Side-chain changes in a minibinder against an NlpC/P60 protein

Target, an NlpC/P60 domain-containing protein from Burkholderiales: MDVKYYQEQNYPNPPCWNMVADVYTRELGQGVQDFRTVTDSIRDIANAFRFALQKSNNGFMQIPEPVNMCIVLMGKSHKLGIHHCGIFLDGHVLHALPEGVVYQDMASLKDIYPLIEFWSKA

Starting binder, 67 residues: SNMSREELSRAGERYEQEMLALFKAGASRAEFLAVGNKYIELHRRNGTPEDLQDAQELVSAFLEYIQ

Predicted structure:
Amino acid sequence: MDVKYYQEQNYPNPPCWNMVADVYTRELGQGVQDFRTVTDSIRDIANAFRFALQKSNNGFMQIPEPVNMCIVLMGKSHKLGIHHCGIFLDGHVLHALPEGVVYQDMASLKDIYPLIEFWSKA
Amino acid sequence: SNMSREELSRAGERYEQEMLALFKAGASRAEFLAVGNKYIELHRRNGTPEDLQDAQELVSAFLEYIQ
Repeated sequence: MDVKYYQEQNYPNPPCWNMVADVYTRELGQGVQDFRTVTDSIRDIANAFRFALQKSNNGFMQIPEPVNMCIVLMGKSHKLGIHHCGIFLDGHVLHALPEGVVYQDMASLKDIYPLIEFWSKA
Repeated sequence: SNMSREELSRAGERYEQEMLALFKAGASRAEFLAVGNKYIELHRRNGTPEDLQDAQELVSAFLEYIQ
């Protein structure tokens, strides 16, 4: 997987999810459903992310330890919950923000997002 | 402020639905913040400090999705 390729891309809104979908398409030949189509509440985005991954046609399950290419869900506080996503690779997370794609080590990431979940295909 | 807890909740829900509609439509950062700032100001004027912080965090998190 060529991290530099993804860091050179500009993803449409929401960039985090669209980058994850691009990685899965390019590297694995798999689609990932847009979470926005499954939410009816701005405060329930965490469940929209989880539902988008769990649906039988996607088949993701939460895992306790990260593996390369797993999806990482992230949140800034317990009250807000999960609202961000990325791809785990070699102790880092590749994730897209409006200002660009970042490849960031787990220690630094945990300082920003105290809530972290790992999701992989069963 | 003369706004009851129930009135605050209903007004907040209206702004939340506007933000959700803008988010689903792929609205610009400026369009989203026009509503997001009203949502924050509603809670600044009429809510507790905790209400204000929660409103700010919600808007801030969605700005990570929007250029």

The target site mixes nonpolar residues (P14, I42, I45, L80, L97) with basic ones (R43, K76, K79), acidic ones (D40, E99) and the rings of H83, H84 and Y113. All structures and binding outcomes here are computed; none is measured. Each round alters the best design so far, called the template. The first template is the starting binder, which has no reliable placement on the target.

1. The variant with Y to H at position 65, in helix 3, is predicted to bind about as well as the template, which stays. Neither design docks reliably, so contacts cannot show what the smaller, more polar ring does.

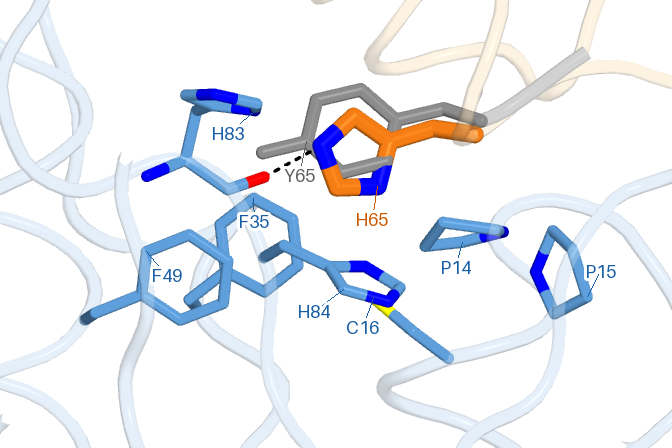
Y to H at position 65 near target P14, C16 and H83, with the old side chain gray, the new one orange and target residues blue. Each close-up shows one of several predicted models, with close polar atoms joined by dashes; the text counts only contacts that most of the models share.

2. With E to I at position 16 (helix 1) and D to Q at position 54 (helix 3), modelled association is disfavored relative to the template. Two negative charges go at once, and without a dependable pose the loss cannot be traced to either.

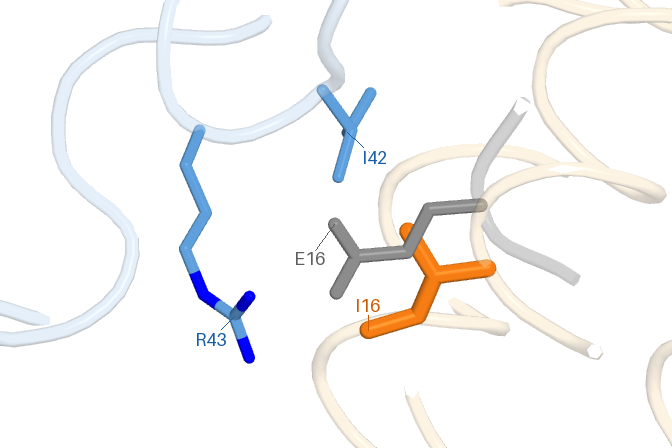
E to I at position 16, with target I42 and R43.

3. Predicted affinity after E to R at position 16 is reduced. The charge reversal suggests that an acid suits this position better, though neither design has a settled interface to explain why.

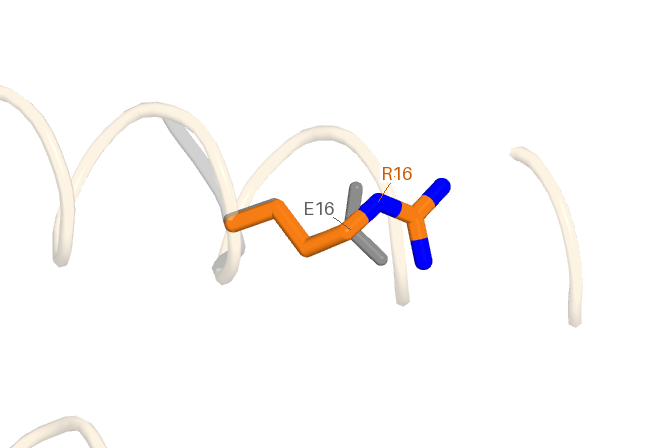
E to R at position 16, the old binder laid onto the new pose, with no target residue close enough to draw.

4. In simulations, the variant with E to L at position 57 is predicted to bind far more favorably than the template, and replaces it. The binder now takes a definite pose, with this helix 3 leucine against target K76. Leucine plausibly suits the lysine's hydrocarbon stem and costs less than glutamate to withdraw from water.

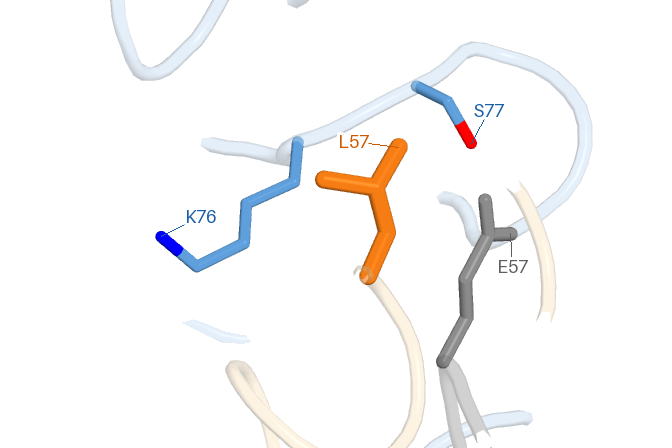
E to L at position 57, with target K76 and S77.

5. Changing F to I at position 62 and I to W at position 66 greatly weakens predicted binding. Position 62, in helix 3, still meets target I42, while loop position 66 goes from grazing target P98 to lying against N13. Helix 1 gains contacts with target T39, I42 and R43, but binder L57 and S60 lose K76. The binder appears to shift, and either change could be responsible.

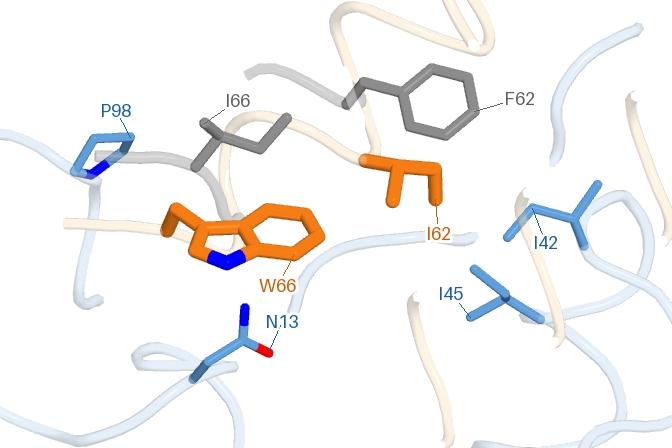
F to I at position 62 and I to W at position 66, with target N13, I42, I45 and P98.

6. The variant with K to M at position 24, in helix 1, is predicted to be a far weaker binder than the template. The lysine forms a salt bridge with target D40, whereas methionine only brushes T39. The side chains are similar in length, so the lost charge is the likely cause.

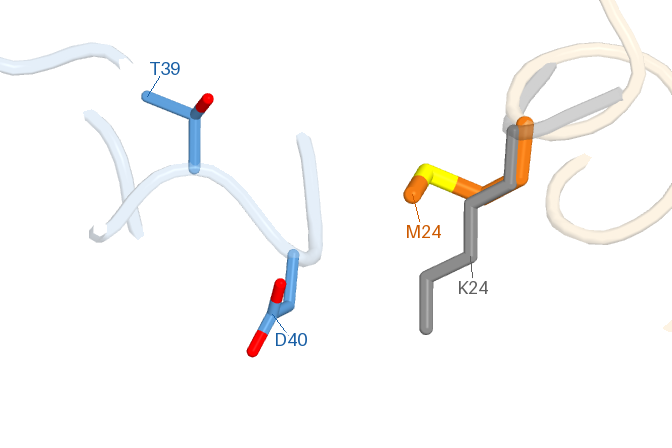
K to M at position 24, with target T39 and D40.

7. With E to D at position 16 and A to G at position 61, computed association is strongly disfavored. In the template, E16 pairs with target R43 and A61 rests on target H83; the variant has no settled pose. Aspartate may fall short of the arginine, while glycine removes a methyl group and may loosen helix 3.

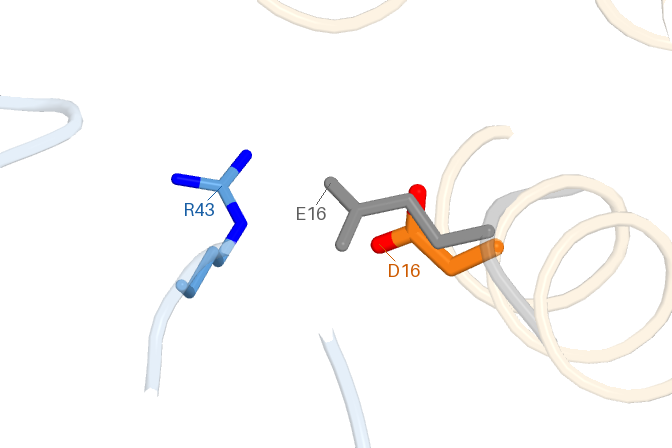
E to D at position 16, the variant laid onto the template's pose, with target R43.

8. Predicted affinity after L to E at position 57 and L to W at position 58 is sharply reduced. These helix 3 leucines cover target K76 (L57) and I42 and R43 (L58), and docking becomes uncertain without them. Undoing round 4 could be enough, so the tryptophan's own effect is unknown.

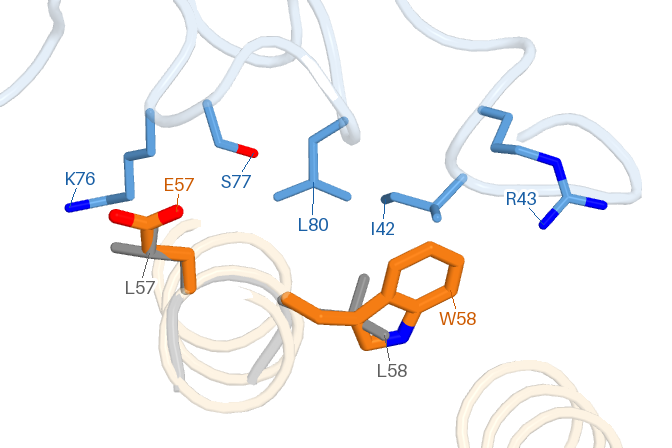
L to E at position 57 and L to W at position 58, with target I42, R43, K76 and L80.

9. In simulations, the variant with S to T at position 60 and E to P at position 64 is predicted to bind far less favorably. Template S60 hydrogen-bonds to target K76, while E64 forms a salt bridge with that lysine, hydrogen-bonds to target Y113 and touches L97. No dependable pose remains. Proline removes the acid and probably distorts helix 3, though threonine may contribute.

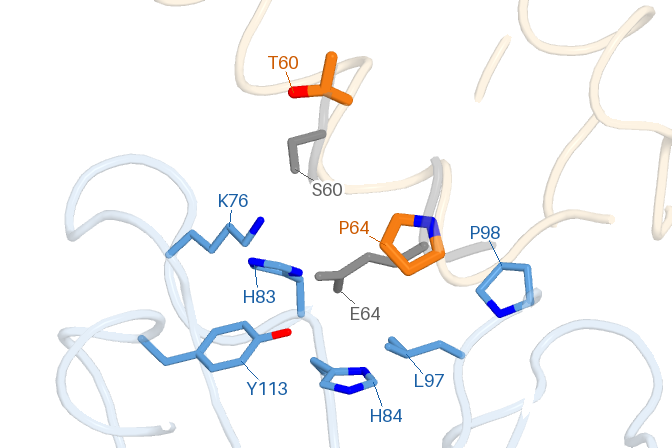
S to T at position 60 and E to P at position 64, with target K76, L97 and Y113.

10. Changing L to Q at position 20 and F to Y at position 62 strengthens predicted binding, and both changes enter the template. Position 20, in helix 1, still lies against target D40 and S41, and position 62 against I42. An amide may suit that polar loop better than leucine, but the unchanged contacts do not explain the gain.

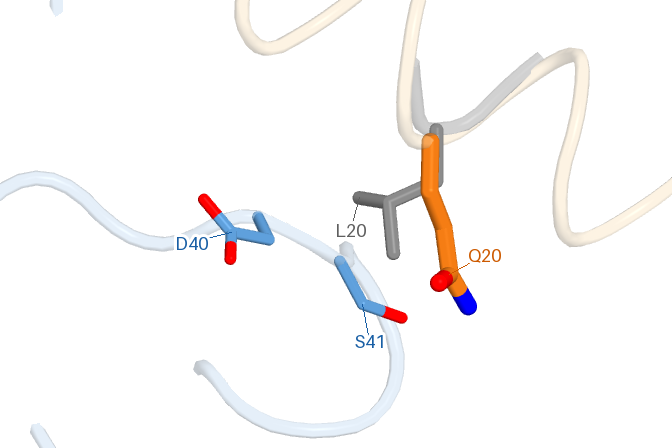
L to Q at position 20, with target D40 and S41.

11. The variant with L to D at position 58 and E to D at position 64 is predicted to be a far weaker binder. D58 gains a salt bridge with target R43 but gives up nonpolar contact with I42. D64 keeps the polar bonds to target K76 and Y113 but fits less closely against them. Binder L57 and S60 also lose packing with K76, although K24 bridges to target D40 and A61 reaches L80. New charge pairs apparently cannot make up for the poorer fit.

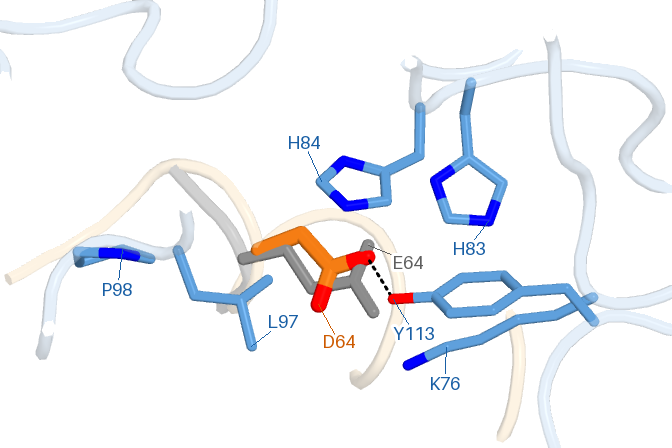
E to D at position 64, with target K76, L97 and Y113.

12. With Y to R at position 65, modelled association is strongly disfavored. The tyrosine sits among target P14, C16, I42 and I45 and hydrogen-bonds to the H83 backbone. Arginine keeps only P14 and I45 and bonds to target T37 instead, while binder A61 picks up I42. A flexible, charged chain probably fills this largely nonpolar pocket less well than a ring.

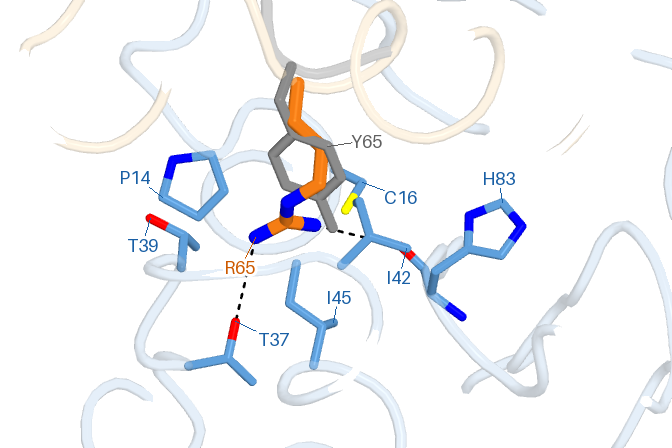
Y to R at position 65, with target P14, C16, T37, I42, I45 and H83.

13. Predicted affinity after Q to N at position 20 and I to V at position 66 is improved, and this variant becomes the template. N20 keeps target S41 but leaves D40, and position 66 still only skims target P98. Binder F23 now meets target S41 and I45, and binder E50 pairs with K79. The shorter side chains may allow better seating, though neither is tested alone.

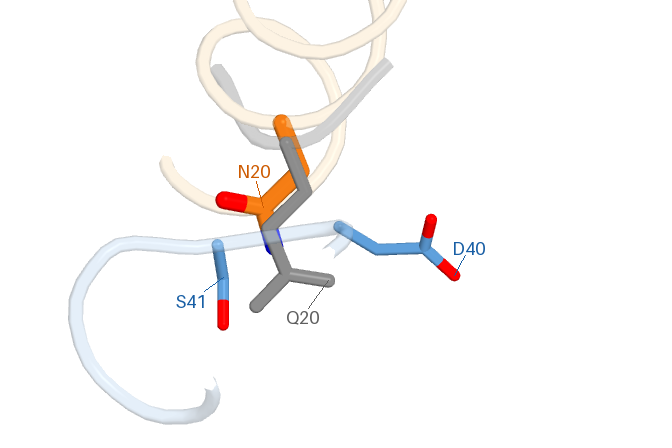
Q to N at position 20, with target D40 and S41.

14. In simulations, the variant with L to E at position 33, in helix 2, is predicted to bind less favorably. Neither residue touches the target consistently, so the effect is probably indirect, perhaps through packing between the binder's helices. Binder F23, E50 and L58 lose target I45, K79 and L80 respectively, while N20 gains D40 and Y62 hydrogen-bonds to S41.

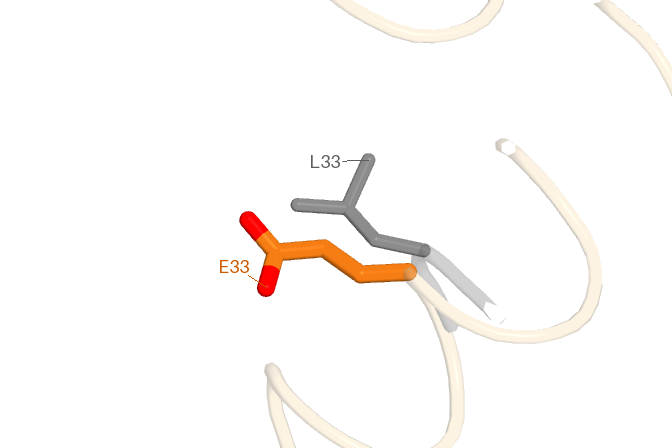
L to E at position 33, with no target residue close enough to draw.

15. Changing E to W at position 50, in helix 3, greatly weakens predicted binding. The salt bridge with target K79 disappears, and tryptophan finds no lasting partner. Binder F23 also loses target I45, and L58 loses I42 and L80, suggesting that the bridge helps seat the nonpolar contacts.

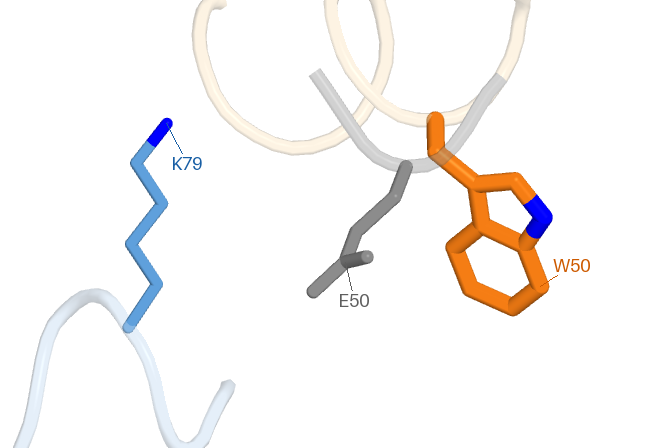
E to W at position 50, with target K79.

16. The variant with E to R at position 50 is predicted to be a weaker binder. Arginine likewise forfeits the bridge to target K79 and makes no steady contact. Binder F23 loses target D40 and I45, and L58 loses L80, though E64 gains a hydrogen bond to H83. Since neutral tryptophan also hurts, the missing acid is a likelier common cause than repulsion.

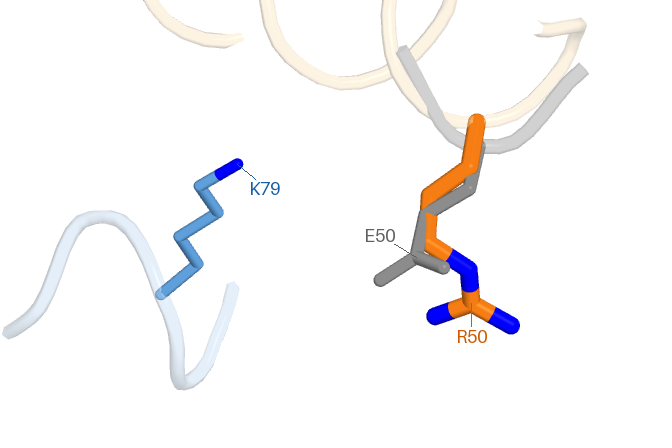
E to R at position 50, with target K79.

17. With L to Y at position 63 and E to K at position 64, computed association is strongly disfavored. Template L63, in helix 3, merely grazes target P98, whereas E64 engages K76, H84, L97 and Y113. The variant cannot be placed reliably. A positive charge facing target K76 is the likelier problem, but the tyrosine cannot be excluded.

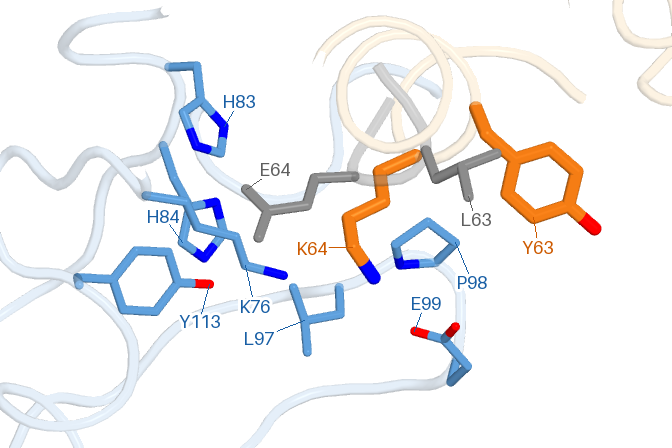
L to Y at position 63 and E to K at position 64, with target K76, L97, P98 and Y113.

18. Predicted affinity after R to E at position 29 and E to K at position 64 is sharply reduced. Binder R29, in helix 2, pairs with target E99, as E64 does with K76. Both reversals would bring like charges together, which may explain why no clear pose survives.

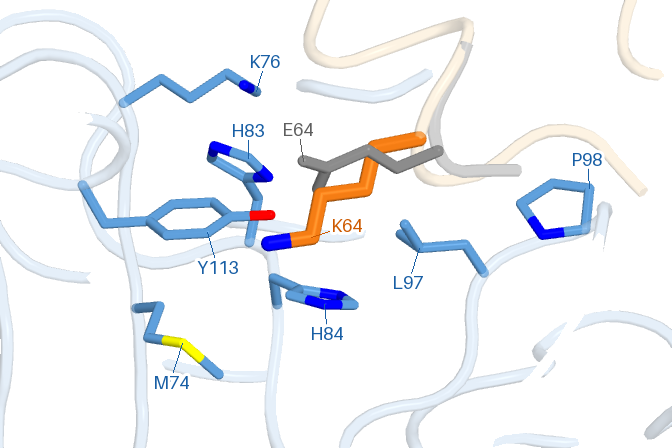
E to K at position 64, the variant laid onto the template's pose, with target K76, H84, L97 and Y113.

19. In simulations, the variant with L to E at position 57 is predicted to bind less favorably, and the template stays. Leucine here rests against target S77; glutamate touches both K76 and S77 but forms no salt bridge. As in round 4, a nonpolar side chain seems preferable, although this time the glutamate design keeps a defined pose.

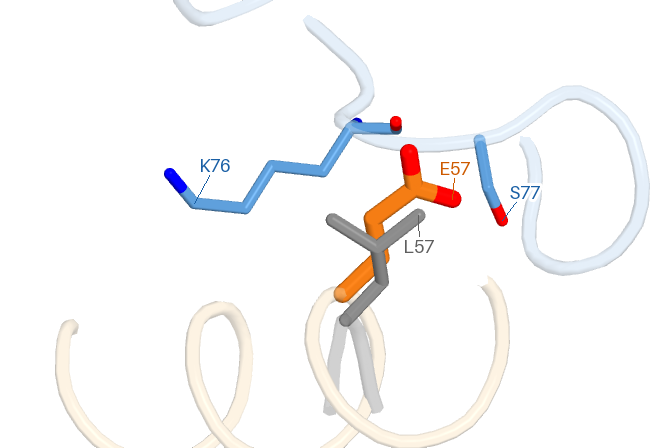
L to E at position 57, with target K76 and S77.

The best design overall comes from round 13. It differs from the start by N20, L57, Y62 and V66, has a confidently modelled interface and is predicted to bind far better.

Final binder: SNMSREELSRAGERYEQEMNALFKAGASRAEFLAVGNKYIELHRRNGTPEDLQDAQLLVSAYLEYVQ

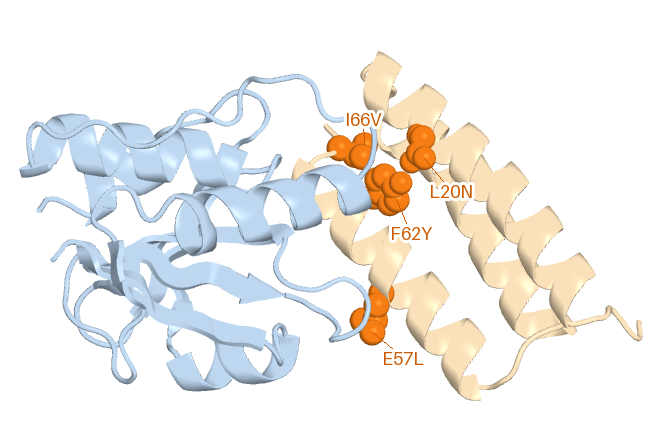
The final complex, target pale blue and binder pale orange, with side chains that differ from the start as orange spheres.

The predictions favor an interface carried by binder helix 3. It needs tyrosine at 65 for the pocket of target P14, C16, I42 and I45, glutamate at 64 for target K76 and Y113, and leucine at 57 beside target K76 and S77. Binder L58, A61 and Y62 cover target I42, S60 bonds to target K76, and the small, polar N20 meets target S41, though these positions are varied only alongside others.

Around this core, the predictions favor complementary charges: binder E16 for target R43, K24 for D40, R29 for E99, and E50 and D54 for K79. They argue against removing or reversing those charges, introducing charge at 33, 57 or 65, and, less certainly, putting proline or glycine in helix 3.